# Nanobody edits against a Marinobacter DUF2218 protein

The starting design was a 120-residue nanobody (VHH) modelled on a DUF2218 domain-containing protein from an unclassified Marinobacter. All structures and reported effects on binding came from computation, not experiment.

Target sequence: MKKESPPVKTLQTIVAIEQPSLLLNRLCKHFRHKVPAEWDEHQGRVEFKPGLCLLTAEGNRLHILLEAETDSALESLKMILDIHIQRMARKEELELTWESAPT

Starting design: DVQLVESGGGLVQAGGSLGLSCAASGTSISSSRVGWYRQAPGKQREMVATSFGNFKPLYADSAKGRFTISRDNAKNTVYLQMNSLKPEDTAVYYCNYVNPASLQLADHYWGQGTQVTVSS

In silico complex, binder last:
Amino acid sequence: MKKESPPVKTLQTIVAIEQPSLLLNRLCKHFRHKVPAEWDEHQGRVEFKPGLCLLTAEGNRLHILLEAETDSALESLKMILDIHIQRMARKEELELTWESAPT
Amino acid sequence: DVQLVESGGGLVQAGGSLGLSCAASGTSISSSRVGWYRQAPGKQREMVATSFGNFKPLYADSAKGRFTISRDNAKNTVYLQMNSLKPEDTAVYYCNYVNPASLQLADHYWGQGTQVTVSS
């Protein structure tokens, strides 16, 4: 019997980058044209239709947490972030590893 | 070692108000995504309200206009003020913290829950 998942499902990743606040700003500024977003130098929140994207910049890392109600919604958010992070970080061969947050 | 302790639940008449609190130890709420969730018997746990950073809180449609999430970073405590309560608000209310740690992946933390019962 499968355990019922909690209503909030998550995926997260950490992007190693020298200026994480710059990447955060680029991502949030881009998405703000299409969906609600709020951000500052250290944190950001983007309200995609399938779910939320929370960003935290510190040191040389950008932490990205995705929250949604279903696994398929999380996969949609993951695809959106993978494409845009690769473009906006301007790092060739950047591949992100996404993991579920422990509960 | 992170602990979350909810309090403030109880029995209240429809139309009444109740204030919940969630005190955190072992972590700081100032940089965390904090939230209140609820679960009625036989139903899935659902989001009620969330707060992240200094951004405007987000609310479930069922809570908008009636509930207010707030936090006191100095007391490391999150609050949920519930007004105009209805019998359908009857549930166990949980607080939830997610600390995005820039050095490692974040963990979810849940409290034990506090029962809210709204009688008609």

Numbering is sequential along each chain, with no antibody scheme applied. The nanobody lay across the target's strands, with CDR2 covering target residues E38 to L54 and CDR3 reaching Q12, I14 and the stretch from T56 to L65. In CDR1, R33 formed a salt bridge with target E67, while the framework met target P7 and V8. Each trial edited the parent sequence, meaning the best binder so far.

## Trial 1: F55L, L58D, S102V

In CDR2, F55 lay against target E38, W39, Q43, G44 and R45, and L58 against target R45, E47 and L52. S102 in CDR3 touched target E58. The variant showed a large loss of predicted affinity. No reliable pose emerged. Placing aspartate near target E47 may have been costly, but the edits could not be separated.

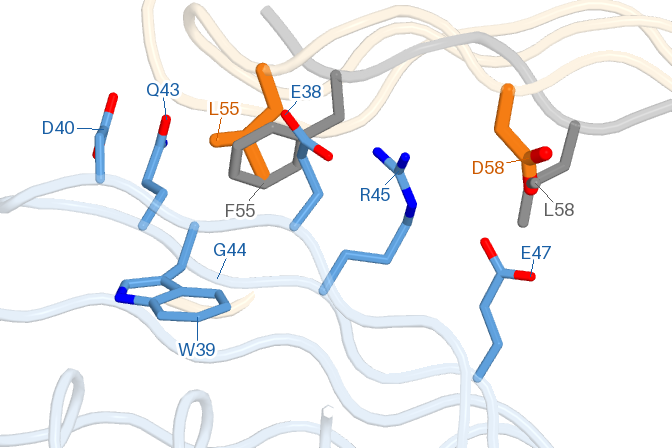
F55L and L58D near target E38, W39, R45 and E47, with old side chains gray, new ones orange and target residues blue. Dashes in these pictures mark polar contacts in a single prediction; the description keeps to bonds found in a majority of the models.

## Trial 2: F55D

Aspartate replaced the CDR2 ring resting on target E38, W39 and Q43 to R45. Once this edit was made, the modelled interaction was severely undermined. The complex could not be placed with confidence. A carboxylate probably sacrificed nonpolar contact while bringing negative charge close to target E38.

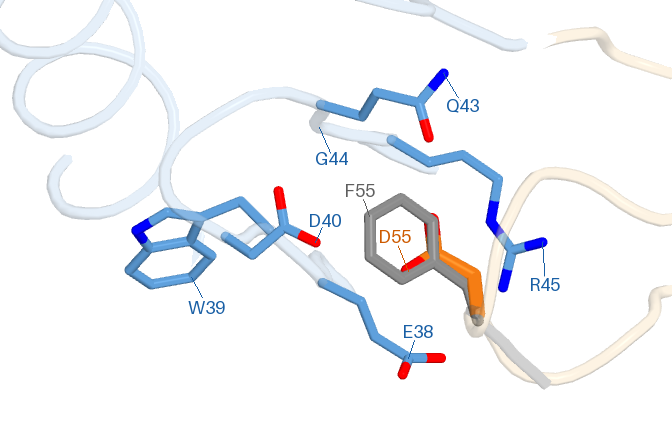
F55D near target E38, W39 and R45, with the variant laid onto the earlier pose.

## Trial 3: G53R

G53 in CDR2 only grazed target Q43. Judged against the parent sequence, G53R greatly diminished predicted binding. There was no dependable pose to inspect. The loop may need glycine's backbone freedom, or may lack room for arginine.

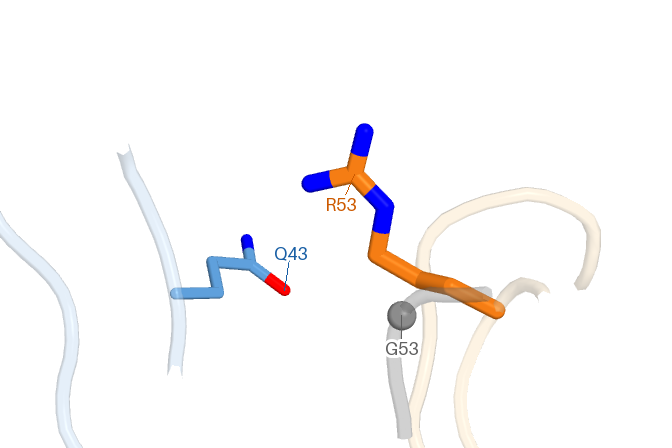
G53R beside target Q43.

## Trial 4: F55Y

This edit added a hydroxyl to the CDR2 ring lying on target E38, W39 and Q43 to R45. Predicted affinity fell sharply. No convincing pose remained. Together with F55D, this suggested that the site tolerates polar groups poorly, although extra length could also have mattered.

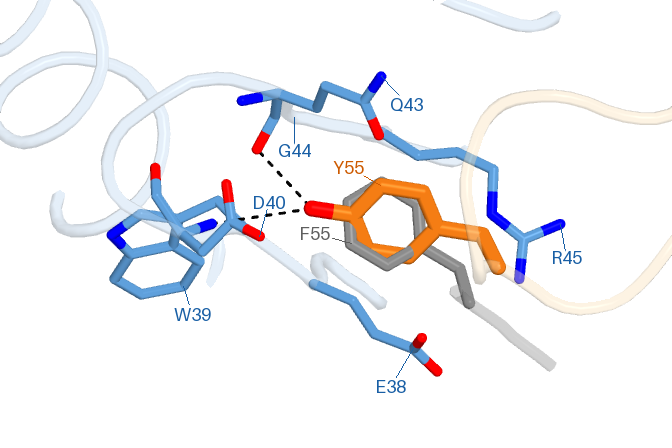
F55Y near target E38, W39, Q43 and R45.

## Trial 5: F55L

Leucine replaced F55 on the same patch around target W39, this time alone. With F55L in place, the modelled interaction was strengthened, and the variant became the parent sequence.

Binder L55 kept target E38, W39, Q43 and G44 but left R45. Binder K56 traded its backbone hydrogen bond to target E38 for packing, while binder Y37 and V98 loosened from target V8 and L65. A compact nonpolar side chain seemed to fit best. The loss in trial 1 therefore probably involved L58D, S102V or the combination.

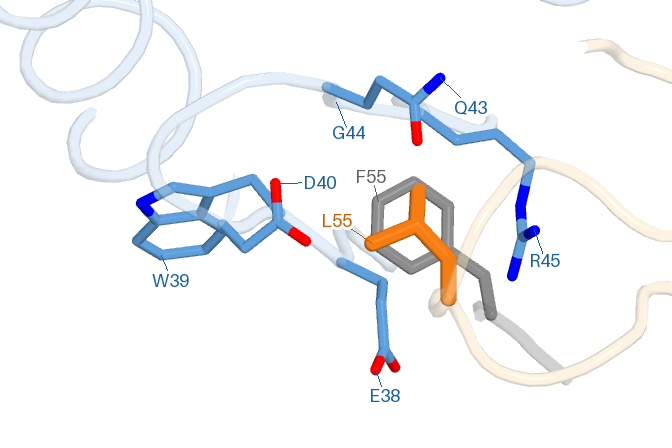
F55L near target E38, W39, Q43 and G44.

## Trial 6: F52L

F52 in CDR2 rested on target Q43 and L54. Relative to the parent sequence, F52L gave much weaker predicted binding. Leucine reached Q43 but no longer L54. Binder L55 picked up target D40, while binder L103 lost its backbone hydrogen bond to target R61. The smaller side chain was probably unable to span the patch.

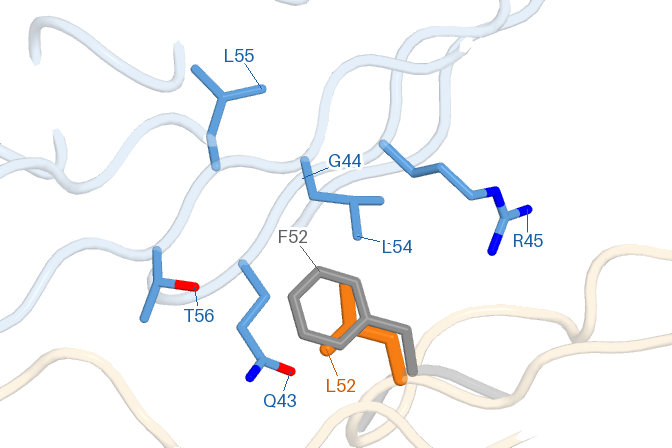
F52L near target Q43 and L54.

## Trial 7: F52W, A101N, S102A

F52 covered target Q43 and L54. In CDR3, A101 brushed target T56 and E58, and S102 now only skimmed E58. The variant gained predicted affinity, and all three edits were carried forward.

W52 retained target Q43 and L54, N101 lightly touched T56 and H63, and A102 settled against E58 and R61. Framework Y37 and W110 gained contact with target V8, though binder S31 lost its backbone hydrogen bond to Q43. A broader ring and a snug alanine were both plausible contributors, but no edit was isolated.

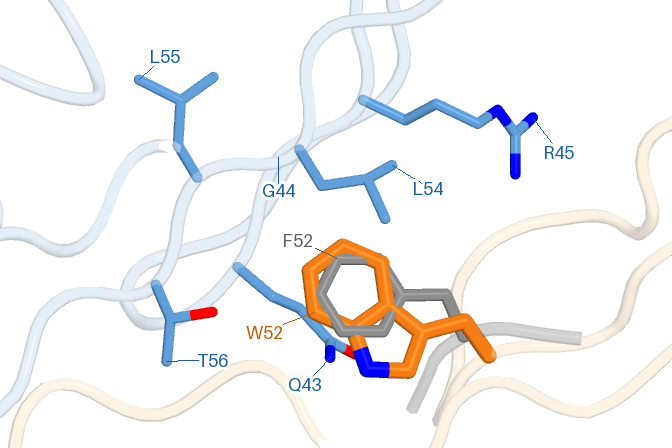
F52W near target Q43 and L54.

## Trial 8: Q104M

Q104 in CDR3 made only glancing contact with target I14 and H63. Once it became methionine, the modelled interaction was badly weakened.

The pose shifted, leaving M104 loosely against target Q12, H63 and P102. Binder A102 left target E58 and R61, binder Y37 slid from V8 to P7, and binder H108 met P6. Glutamine may have supported the loop's shape, though its sparse contacts did not establish this.

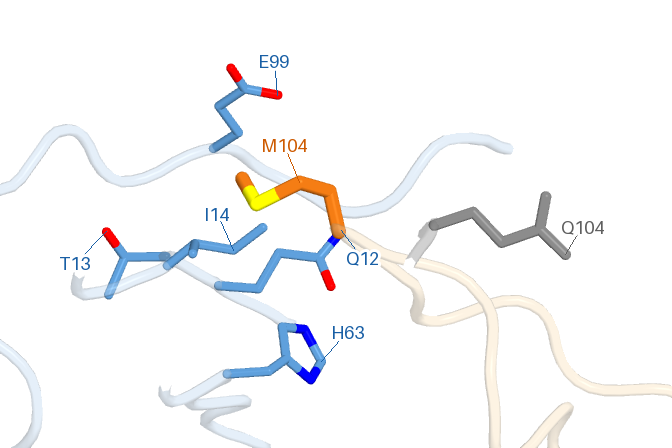
Q104M near target Q12, I14 and H63, with the old binder laid onto the new pose.

## Trial 9: A102R

A102 in CDR3 sat against target E58 and R61. Compared with the parent sequence, A102R markedly diminished predicted binding.

Arginine formed a salt bridge with E58 but also approached the like-charged R61. The pose moved, and binder D107 paired with target K3, while binder L105 lost target I14 and E99 and binder Y37 lost V8. Bulk and repulsion probably outweighed the new ion pairs.

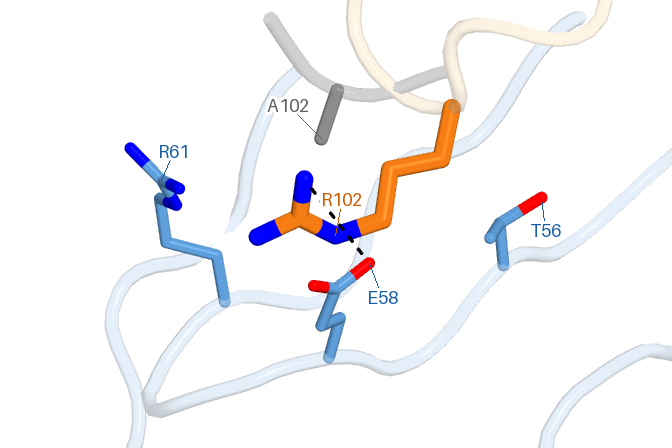
A102R near target E58 and R61, with the old binder laid onto the new pose.

## Trial 10: W52Y, P57E, P100E

In CDR2, W52 lay on target Q43 and L54, and P57 brushed target R45. P100 in CDR3 skimmed target L54, T56, H63 and L65. The result was a steep drop in predicted affinity. The pose became uncertain. Removing two prolines may have loosened the loops, but the smaller ring or added charges could also have been responsible.

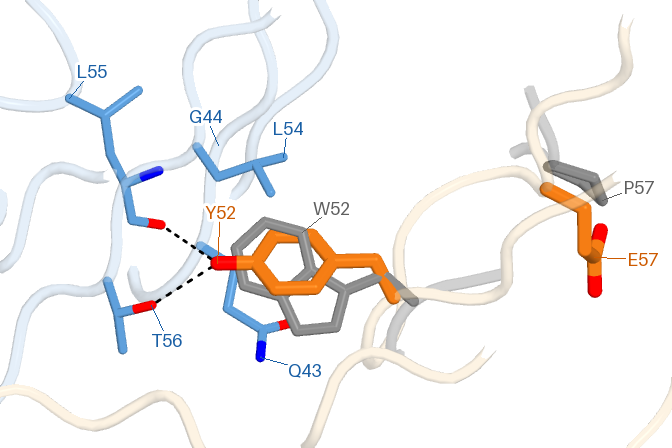
W52Y and P57E near target Q43, L54 and T56.

## Trial 11: G53D, L58Y, L103P

In CDR2, G53 grazed target Q43 and L58 lay on target R45, E47 and L52. L103 in CDR3 lightly touched target I14 and R61. Once these edits were made, the modelled interaction was heavily undermined. No trustworthy pose was found. Losing glycine and adding proline could each have strained a loop, but no single cause could be assigned.

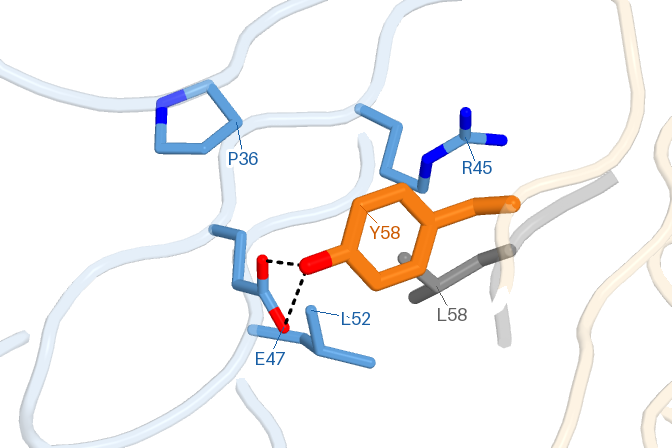
L58Y near target R45, E47 and L52.

## Trial 12: P100W, L105V, D107R

All three sites were in CDR3. P100 skimmed target L54, T56, H63 and L65, L105 rested on target Q12, I14 and E99, and D107 touched target P102. Judged against the parent sequence, the edits diminished predicted binding.

W100 spread over target L54 to T56 and H63 to L65, and binder A106 gained L65. However, V105 kept Q12 while exchanging I14 and E99 for target A101 and P102, and R107 had no stable partner. Those losses may have offset tryptophan's broader contact.

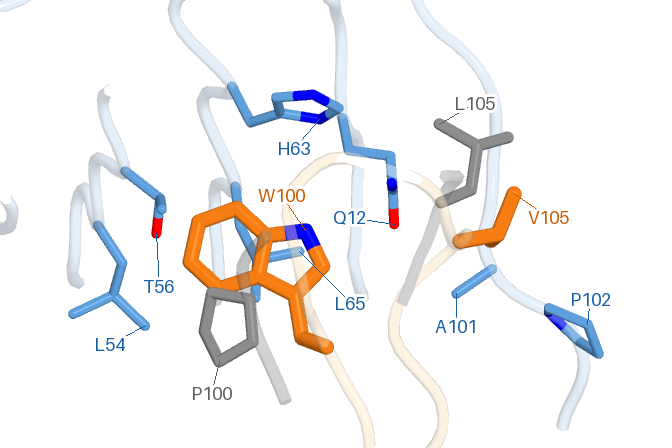
P100W and L105V near target Q12, L54, H63 and L65.

## Trial 13: L103E

L103 in CDR3 sat at the fringe of target I14 and R61. Predicted affinity was about level, so the parent sequence was kept. Glutamate approached the like-charged target E58, while binder A102 gained a backbone hydrogen bond to that residue. These effects may have cancelled, or the position may simply be permissive.

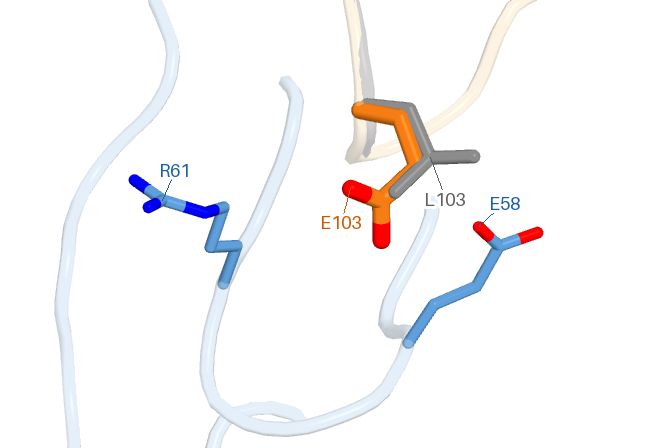
L103E near target E58 and R61.

## Trial 14: A102D

Aspartate replaced the CDR3 alanine nestled against target E58 and R61. With this edit made, the modelled interaction was far weaker.

D102 held no lasting contact, and the pose shifted. Binder R45 and D107 formed salt bridges with target E4 and K3, but binder L105 lost target I14 and E99, and binder Y37 moved from V8 to P7. As with arginine, either charge seemed to meet a repelling neighbour here.

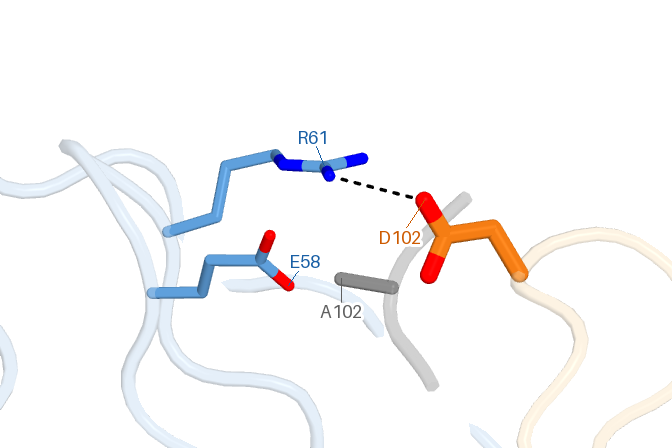
A102D near target E58 and R61, with the old binder laid onto the new pose.

## Trial 15: L58Y

L58 in CDR2, lying on target R45, E47 and L52, was now edited alone. Against the parent sequence, L58Y greatly reduced predicted binding. Tyrosine touched the same residues, while framework W110 lost target V8. The contacts explained little of so large a drop, though the bigger ring may have fitted poorly.

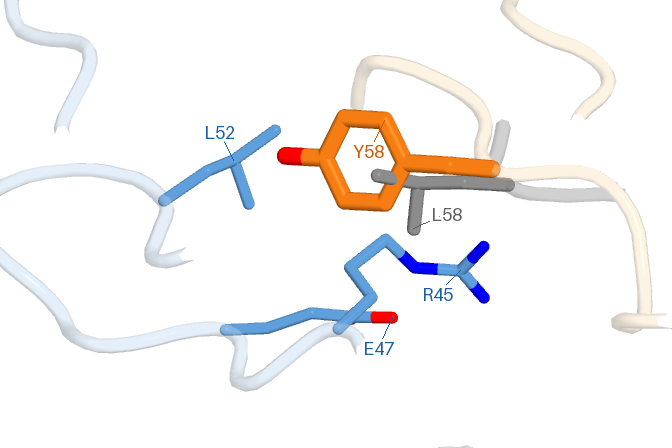
L58Y beside target R45, E47 and L52.

## Trial 16: V98M

V98 in CDR3 only just reached target L65 and E67. Predicted affinity stayed about the same, and the edit was not kept. Methionine made firmer contact with L65, but the cost of ordering its flexible side chain may have absorbed the benefit.

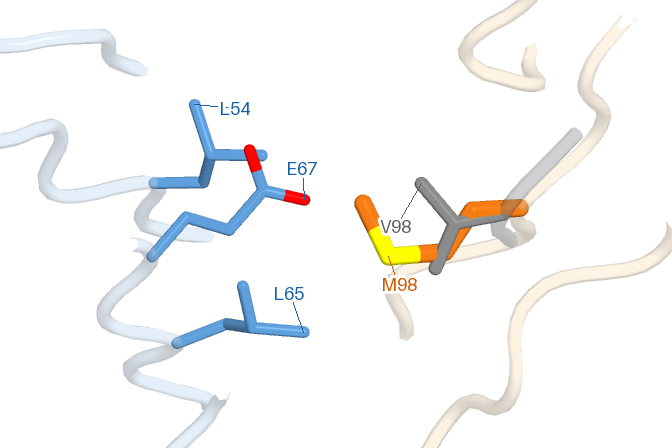
V98M near target L54, L65 and E67.

## Trial 17: R33W, L105H, A106S

R33 in CDR1 lay on target L54 and paired with E67. In CDR3, L105 covered target Q12, I14 and E99, and A106 made a backbone hydrogen bond to Q12. After these edits, the modelled interaction was drastically weakened. No credible pose remained. Removing the salt bridge and making position 105 more polar were both plausible causes.

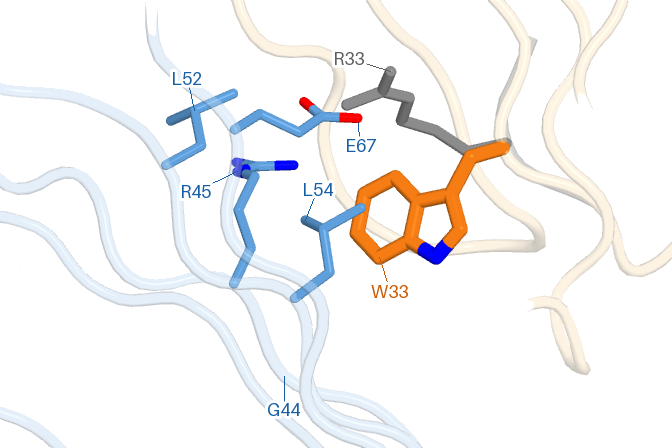
R33W near target L54 and E67, with the variant laid onto the earlier pose.

## Trial 18: V98L

Leucine replaced the CDR3 valine that brushed target L65 and E67. Judged against the parent sequence, V98L improved predicted binding and was carried forward. L98 rested against L65. Methionine had done so too, so the advantage probably lay in leucine's shape or lower flexibility.

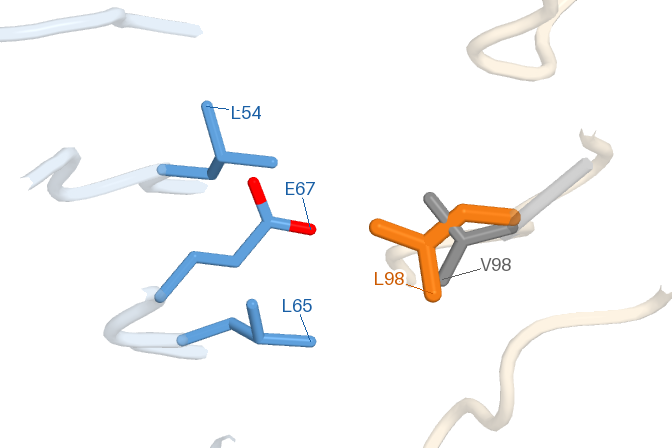
V98L near target L54, L65 and E67.

## Trial 19: L103I

L103 in CDR3 had only marginal contact with target I14 and R61. Predicted affinity was essentially unchanged, and the parent sequence stayed. Isoleucine grazed I14, E58 and R61, while binder A102 gained backbone hydrogen bonds to E58 and R61. As with L103E, the side chain here seemed to matter little.

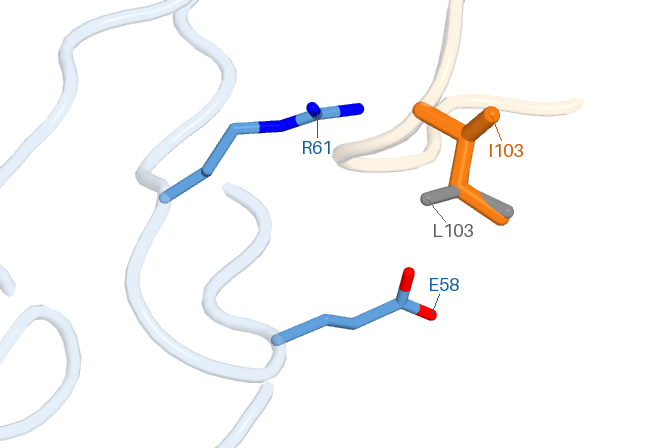
L103I near target E58 and R61.

## The final design and what the target favors

The best design came from trial 18 and carried F52W, F55L, V98L, A101N and S102A. Its modelled interface was confident, and its predicted binding was far better than that of the start.

Final design: DVQLVESGGGLVQAGGSLGLSCAASGTSISSSRVGWYRQAPGKQREMVATSWGNLKPLYADSAKGRFTISRDNAKNTVYLQMNSLKPEDTAVYYCNYLNPNALQLADHYWGQGTQVTVSS

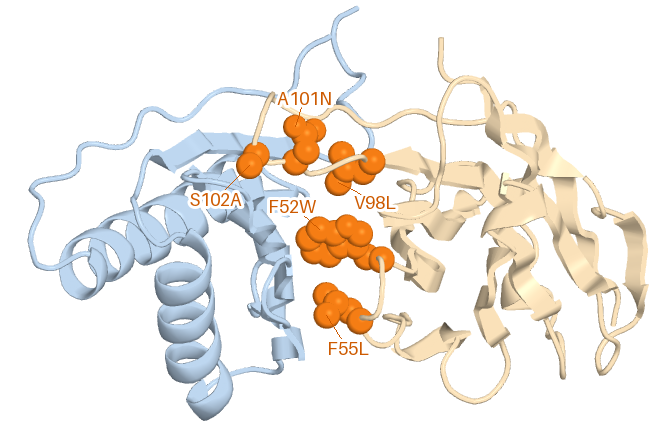
The final complex, with the target pale blue, the binder pale orange and side chains that differ from the start as orange spheres.

In CDR2, the predictions favor a large aromatic at binder position 52 spanning target Q43 and L54, leucine at 55 against target E38 and W39, and leucine at 58 beside target L52. In CDR3, they favor leucine at 98 against target L65 and a small, uncharged residue at 102 beside target E58 and R61. Position 103 tolerated both glutamate and isoleucine.

The final model also relied on binder R33 pairing with target E67, binder L105 covering target Q12, I14 and E99, and the framework resting on target P7 and V8, although none of these was edited alone.

The predictions favor keeping binder G53 and Q104, and avoiding aspartate or tyrosine at 55, leucine at 52, tyrosine at 58 and either charge at 102. New salt bridges did not compensate when CDR3 was pulled from its seat.